# Substitutions in a minibinder against D,D-heptose 1,7-bisphosphate phosphatase

A phenylalanine projects from a helix of the target, a D,D-heptose 1,7-bisphosphate phosphatase from the Parcubacteria group, with charged and polar loops nearby. A helical minibinder of 63 residues is modeled against this site. All structures and effects on binding here are computed, and none has been tested by experiment.

Target sequence: MTGDKKNRAVFFDRDGVIFAPVKKESSGKQFRETGATRAPYSIAEFLAAGGVMEGAEAVLRALRDRGFLTILATNQPDVGYGHLTREEWERIHAHATSLPFDDMFVCFHGRDDGCDCKKPRPGMLFEAAHKWSIDLTTSYFVGDTESDTGAAKAAGCKSILIDAWYNRDVLSDFKIPHLQDLVKIVR

Starting binder: MTDSEHNARLVELWALYQEARRRHGDAAVADPRRLIDAIIERGPPALREYERRIRRQLLRLLR

Predicted structure:
Amino acid sequence: MTGDKKNRAVFFDRDGVIFAPVKKESSGKQFRETGATRAPYSIAEFLAAGGVMEGAEAVLRALRDRGFLTILATNQPDVGYGHLTREEWERIHAHATSLPFDDMFVCFHGRDDGCDCKKPRPGMLFEAAHKWSIDLTTSYFVGDTESDTGAAKAAGCKSILIDAWYNRDVLSDFKIPHLQDLVKIVR
Amino acid sequence: MTDSEHNARLVELWALYQEARRRHGDAAVADPRRLIDAIIERGPPALREYERRIRRQLLRLLR
């Protein structure tokens, strides 16, 4: 045996990667402080933004067929911030749980909770790696913001950024224009 | 040590630290340095110098 019993994984953010993000109403300072996009607060907003990104299910299946674990790793503070109820959140999130992920990690903490899991901290990636025996150095994190590329860097995995108008200045190991292009990078 | 071996040890120390932290419950002032040092001290003596580097990395990630 090569001594390498470790799995490889592709980690995914939810909003901006699997789900179309909701554009925020711009207000200079607020825009820079809170980001350009947010998660949907209702089913209506989810559908209006575009819902599940085109090709998401097909990409997940293709990566699993190549032997990668597919794992969701997402910050979901909006329930705690009071923007929607847990029940509303669950109805929206069900559109992700219906996709062929091998596992999901969700951080519900807010910015002031001092947790180890909220991206860009690596806790969800470390927890997944411990649970699934993942070699993070041969794994990827697909995201759309600095919180995603920061978590990848902190955890020691490669970052893939889905290029968007709001993330031109975000540094990553790879950039792709569409989620479907992921299969060209991840081998 | 390879990048893969380094990362595996970092994940292991993180997991041991999280388990030790859970055992202390709501010890809000638990000192991560002391907990991690105790974990390393119980490990192989031959690797302690190398693990000081990993300890430093883990402490930065926990800030």
């Amino acid at each position: 045996m090569t001594g390498d019993k470790k799995n490889r994984a592709v980690f995914f953010d939810r909003d901006g990667v699997i789900f179309a993000p909701v554009k925020k109403e711009s207000s200079g300072k607020q825009f820079r402080e809170t980001g350009a996009t947010r998660a949907p607060y209702s089913i209506a907003e989810f559908l209006a933004a575009g819902g599940v990104m085109e090709g998401a299910e097909a990409v997940l299946r293709a990566l699993r067929d190549r032997g990668f674990l597919t794992i969701l790793a997402t910050n979901q503070p909006d329930v705690g911030y009071g923007h929607l109820t847990r029940e509303e959140w669950e109805r929206i999130h069900a559109h992700a749980t219906s996709l062929p992920f091998d596992d999901m990690f969700v951080c519900f903490h807010g910015r002031d909770d001092g947790c180890d899991c909220k991206k860009p901290r690596p806790g969800m990636l470390f927890e997944a790696a411990h649970k699934w025996s993942i070699d993070l150095t041969t794994s990827y994190f697909v995201g759309d913001t600095e919180s995603d590329t920061g978590a990848a860097k902190a955890a020691g995995c490669k970052s893939i950024l889905i290029d968007a108008w709001y993330n031109r200045d975000v540094l990553s190991d790879f950039k792709i224009p569409h989620l479907q292009d992921l299969v060209k990078i991840v081998r | 040590m390879t990048d893969s071996e380094h990362n595996a040890r970092l994940v292991e120390l993180w997991a041991l630290y999280q388990e030790a932290r859970r055992r202390h419950g709501d010890a809000a002032v638990a000192d991560p340095r002391r907990l991690i040092d105790a974990i390393i001290e119980r490990g192989p003596p031959a690797l302690r110098e190398y693990e000081r580097r990993i300890r430093r990395q883990l402490l930065r990630l926990l800030r």

At the outset, the binder's first helix runs across target F126 and H130, reaching target D135 at one end and D116 at the other. Each step is compared with the template, the best design so far. Substitutions always refer to the binder.

## Step 1: R63K

What does R63K do at the binder's C-terminus?

Result: The calculation is indifferent to R63K, and the template stays. Arginine and lysine both hydrogen-bond to target R121 through their backbone, which probably explains why the side chain matters little.

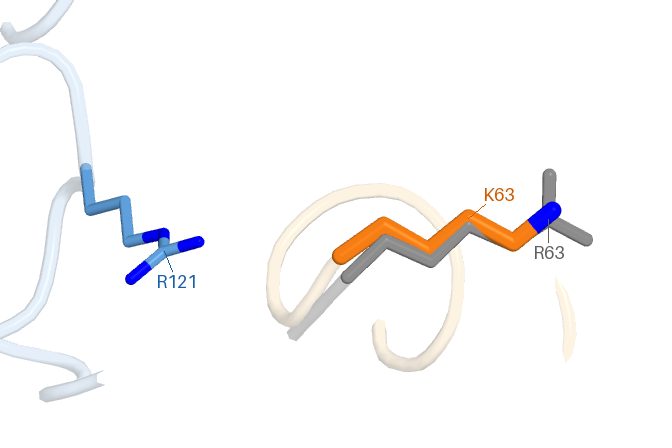
R63K beside target R121, with the old side chain in gray, the new one in orange and target residues in blue. These views use one predicted model apiece and draw its polar contacts as dashes; a bond that most other predictions lack is treated as absent in the text.

## Step 2: W14L/L62N

How does the binder fare with W14L in helix 1 and L62N in helix 3?

Result: The pair is predicted to be very damaging and is dropped. In the template, W14 lies against target G123, F126 and E127, while L62 only grazes target D116 and R121. The variant cannot be placed reliably on the target. Losing the broad indole ring is a plausible cause, but the two effects cannot be separated.

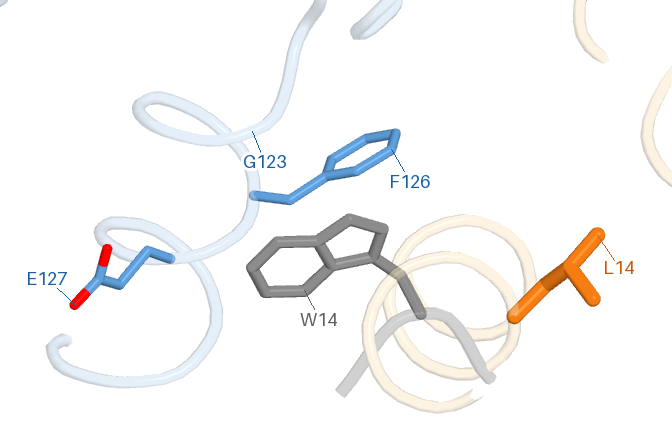
W14L overlaid on the template's pose, with target G123, F126 and E127.

## Step 3: A15V

What follows when A15V puts a branched side chain in helix 1?

Result: A15V comes out ahead in the prediction and enters the template. Both alanine and valine touch target H130, while binder V11 loses its contact with that histidine. Valine may cover the ring a little better, though the contacts alone do not account for the gain.

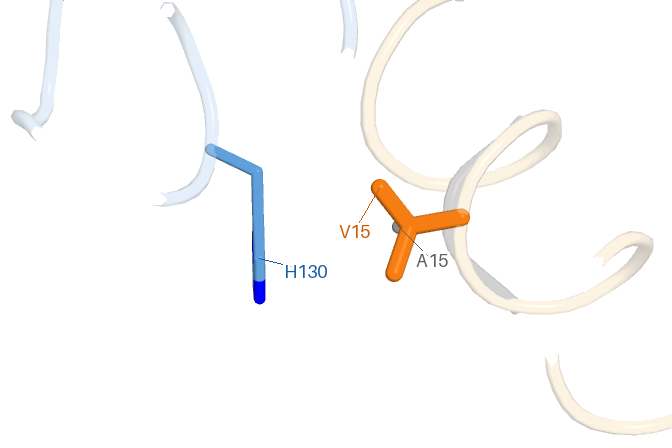
A15V next to target H130.

## Step 4: E12R/W14F

What is the effect of E12R/W14F, a charge reversal and a smaller aromatic ring in helix 1?

Result: The pair is predicted to strengthen binding greatly, and both substitutions are carried forward. Position 12 has no persistent target contact before or after. F14 keeps the tryptophan's contacts with target G123 and F126 and also reaches target D116.

Elsewhere, binder Y17 now rests against target D116 and hydrogen-bonds to it, and binder V11 regains target H130. Binder L61 gives up target P122, F126 and A154. The smaller ring may let helix 1 settle closer to the D116 loop, but the credit belongs to the pair.

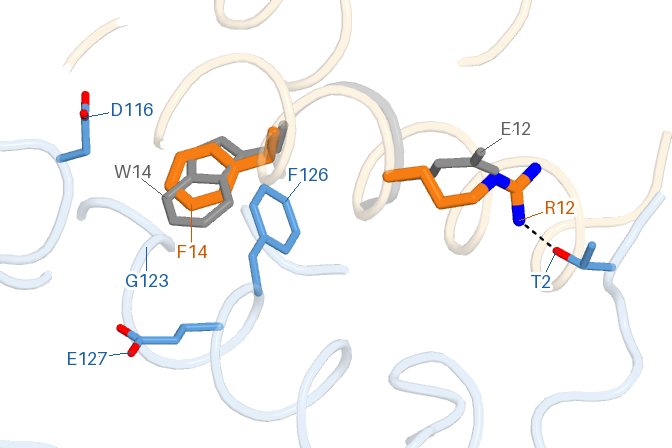
E12R/W14F with target T2, D116, G123, F126 and E127.

## Step 5: E5F/R12M

What happens when E5F/R12M exchanges two charges in helix 1 for nonpolar groups?

Result: The predicted effect is strongly negative, so the template is kept. Neither E5 nor R12 has a lasting contact with the target, yet the variant has no dependable binding pose. The template's contacts do not explain this.

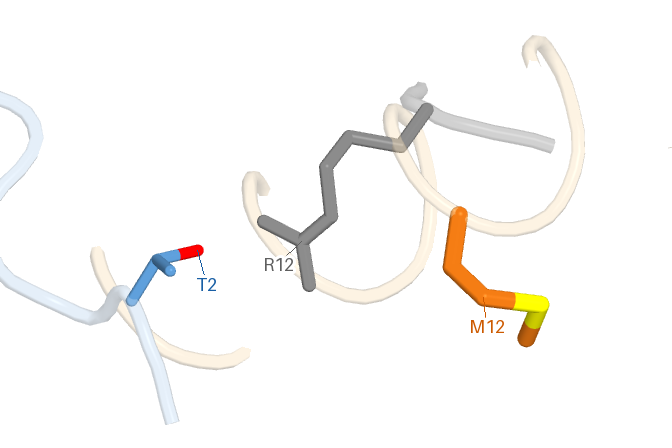
R12M overlaid on the template's pose, near target T2.

## Step 6: V15A

How does V15A, a return to alanine, compare in the present template?

Result: V15A is predicted to be tolerated, with no clear change, and valine stays. Alanine still touches target H130. Binder N7 gains a hydrogen bond to the backbone of target L136, while binder D37 loses its salt bridge with target R121. The advantage of valine in step 3 thus seems to depend on the surrounding sequence.

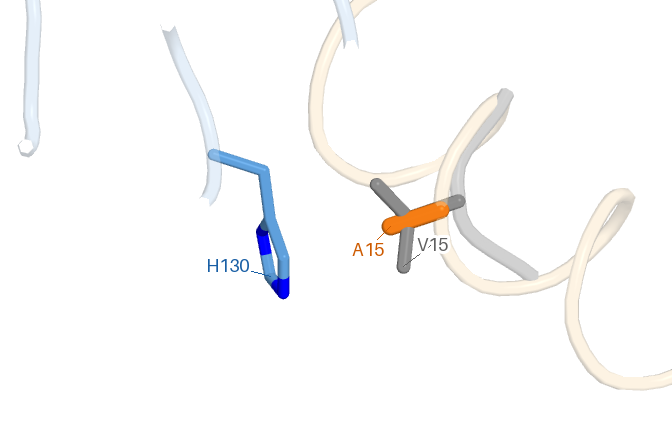
V15A next to target H130.

## Step 7: L10F

What does L10F do where helix 1 meets target F126?

Result: The calculation disfavors L10F, and leucine is retained. The new ring still touches target F126, but binder I40 in helix 2 no longer does. Aromatic rings often pair well, yet here the larger side chain may crowd a neighbor away from their shared partner.

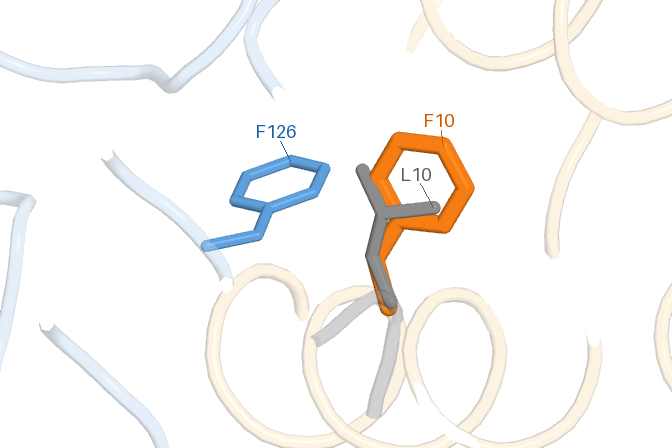
L10F against target F126.

## Step 8: E5Q/I40W

What comes of combining E5Q in helix 1 with I40W in helix 2?

Result: This variant falls far behind in the prediction and is set aside. I40 fits against target P122, F126 and A154. Tryptophan keeps P122 and A154 but trades F126 for R121, perhaps because it is too bulky for the same space. Q5, like E5, makes no regular target contact, but it removes a charge, so the loss cannot be assigned to I40W alone.

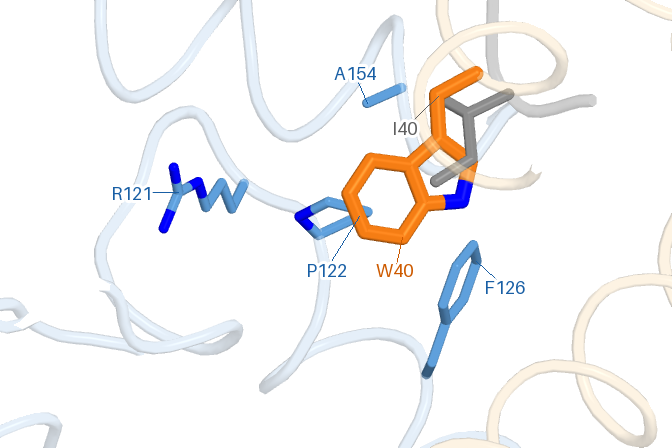
I40W with target R121, P122, F126 and A154.

## Step 9: E5M

What does E5M do on its own near the start of helix 1?

Result: E5M is predicted to weaken binding sharply and is not kept. Although the glutamate holds no target residue consistently, the methionine variant lacks a credible pose. Position 5 therefore matters in a way that direct contacts do not reveal.

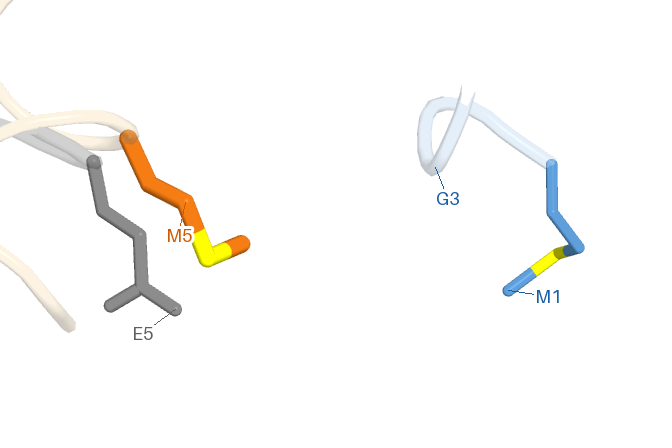
E5M near target M1 and G3.

## Step 10: V15M/A30R

How do the longer side chains of V15M/A30R, in helices 1 and 2, affect the design?

Result: The pair comes out about level in the prediction, leaving the template unchanged. Methionine touches target H130 as valine does, and neither alanine nor arginine at position 30 engages the target steadily. The contact with H130 appears to accept nonpolar side chains of several sizes.

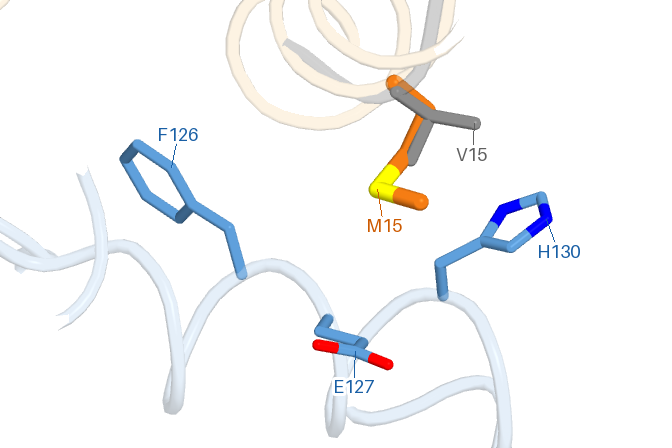
V15M with target F126, E127 and H130.

## Step 11: N7H/R33H

What happens with N7H/R33H, which places histidines in helices 1 and 2?

Result: The calculation strongly disfavors the pair, which is discarded. In the template, N7 sits against target L136 and T137 and hydrogen-bonds to the backbone of target A155. R33 hydrogen-bonds to the backbone of target G114 and C115 and forms a salt bridge with target D116, despite lying near the like charge of target R121.

No reliable pose emerges for the variant. Histidine is shorter than arginine and mostly uncharged, and it is bulkier than asparagine, so either substitution could disrupt these interactions.

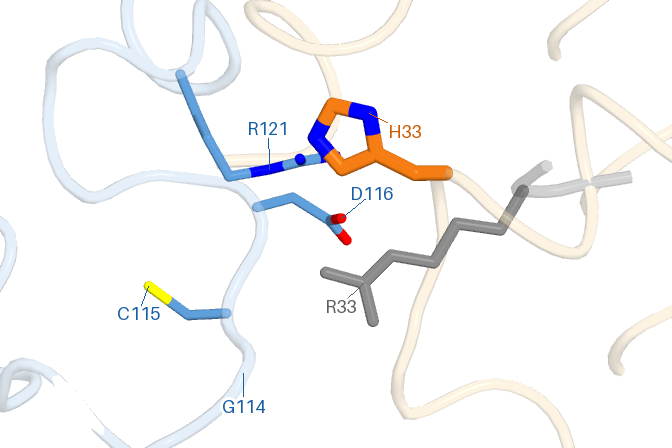
R33H overlaid on the template's pose, with target G114, C115, D116 and R121.

## Step 12: E5W

How does E5W, a large aromatic group early in helix 1, perform?

Result: Its predicted effect is heavily negative, and E5 remains. The glutamate has no stable target contact to lose, but the model again cannot place the variant with confidence. An acidic residue near a helix's N-terminus can stabilize that helix, which is one possible explanation.

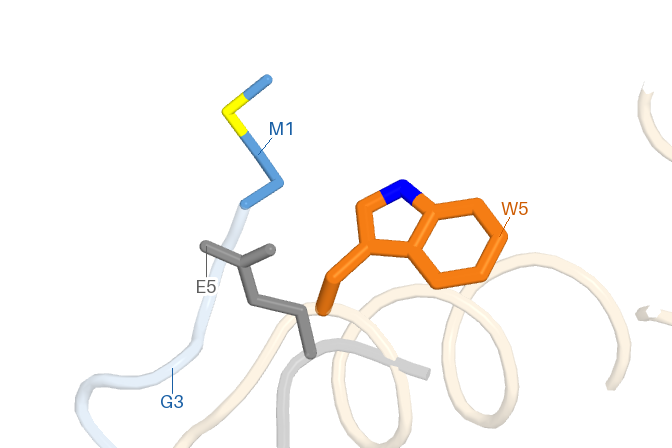
E5W overlaid on the template's pose, near target M1 and G3.

## Step 13: F14G

What follows when F14G removes a side chain from the middle of helix 1?

Result: F14G is predicted to be severely damaging and is rejected. F14 spans target D116, G123 and F126, and without it the binder's placement becomes uncertain. Target G123 has no side chain, so it probably leaves room that a ring fills well. Glycine leaves that space empty and may also loosen the binder's helix.

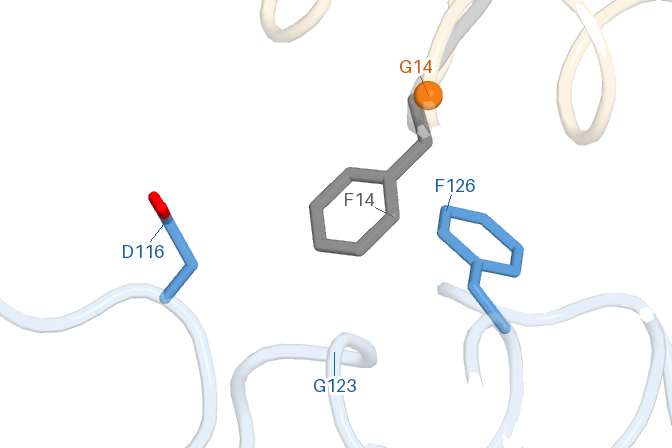
F14G overlaid on the template's pose, with target D116, G123 and F126.

## Step 14: D3G/S4G

What do the two glycines of D3G/S4G do at the start of helix 1?

Result: The variant comes out far behind in the prediction, and the template stands. Position 3 only brushes target T137 in either form. S4 hydrogen-bonds to target D135, whereas G4 merely skims D135 and T137.

The binder also shifts. Its L61 and L62 gain contacts with target A154 and D116 respectively, but its Y17 loses target D116, and its R33 loses the hydrogen bond to target G114. A more flexible helix start and the missing serine hydroxyl may both contribute.

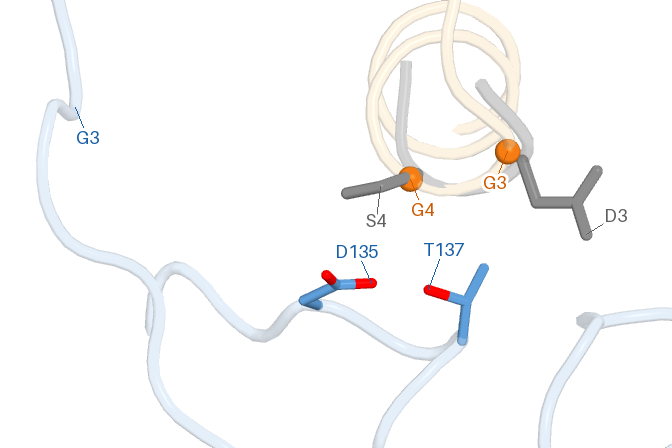
D3G/S4G with target G3, D135 and T137.

## Step 15: E5P

What is the effect of E5P, a proline near the beginning of helix 1?

Result: The calculation disfavors E5P by a wide margin, so it is not adopted. Neither residue contacts the target persistently, but neighboring binder S4 loses its hydrogen bond to target D135. Proline may distort the helix start. Since every replacement tried here also removes the negative charge, the glutamate itself may be what matters.

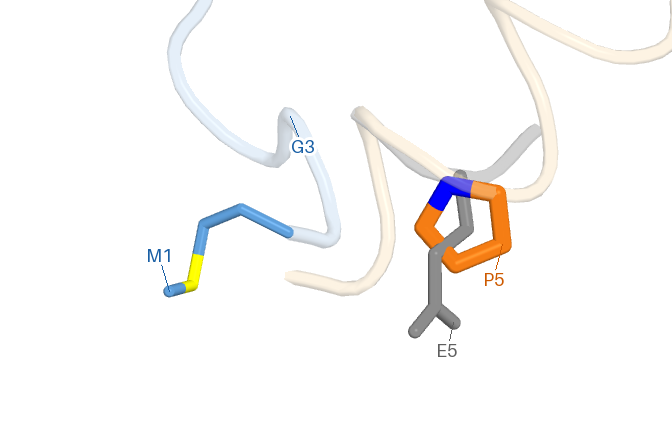
E5P near target M1 and G3.

## Step 16: L10A/F14H

How does L10A/F14H alter the face that helix 1 presents to target F126?

Result: The pair is predicted to weaken binding and is not carried forward. A10 scarcely reaches target F126, which leucine contacts fully. H14 keeps F126 but loses the phenylalanine's contacts with target D116 and G123. Reduced nonpolar coverage is a likely cause, though each substitution's share is unknown.

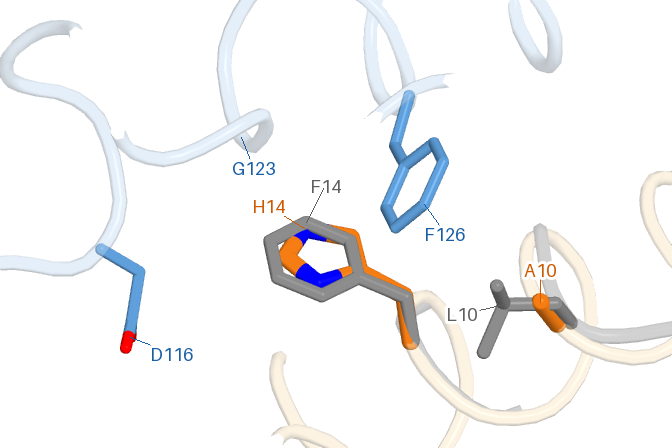
L10A/F14H with target D116, G123 and F126.

## Step 17: D3E/F14L

What happens when D3E/F14L lengthens an acid and swaps a ring for leucine in helix 1?

Result: The predicted effect is strongly negative, and the template is unchanged. D3 only grazes target T137, while F14 lies against target D116, G123 and F126. The variant yields no trustworthy pose. As in step 2, leucine may be a poor stand-in for a flat ring, although it is never tested alone.

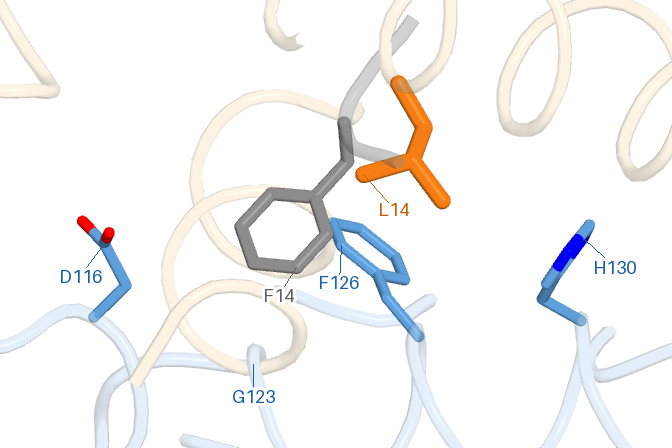
F14L overlaid on the template's pose, with target D116, G123, F126 and H130.

## The design with E12R/W14F/A15V

The best design is the template from step 4. It comes out far ahead of the starting binder in the prediction, and its interface is modeled with confidence.

Final binder: MTDSEHNARLVRLFVLYQEARRRHGDAAVADPRRLIDAIIERGPPALREYERRIRRQLLRLLR

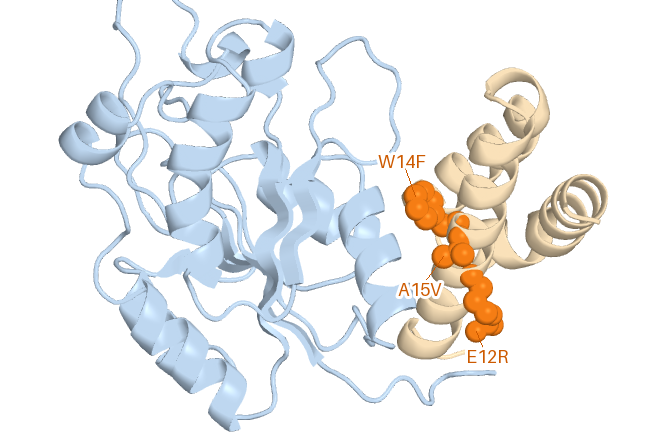
The whole final complex, with the target in pale blue, the binder in pale orange and the side chains that differ from the start as orange spheres.

## What this target wants from a binder

The predictions favor a nonpolar cluster around target F126, made of binder L10, V11, F14 and I40. Position 14 does best with an aromatic ring, and the leading design has phenylalanine, introduced together with R12. Position 10 prefers leucine to phenylalanine, and position 40 seems suited to a compact hydrophobe such as isoleucine. Position 15, against target H130, accepts alanine, valine or methionine.

Polar contacts frame this cluster in the model. Binder Y17, Q18, R21 and R33 gather around target D116, with both arginines forming salt bridges to it, and binder D37 pairs with target R121. At the other end, binder S4 hydrogen-bonds to target D135 and binder N7 to the backbone of target A155. Of these binder residues, only S4, N7 and R33 are varied, always in paired substitutions.

The calculations argue against losing the ring at position 14, adding bulk at position 10 and probably 40, placing glycines at the start of helix 1, or exchanging N7 and R33 together for histidines. They also favor keeping E5: every variant without it does far worse, even though it makes no lasting contact with the target.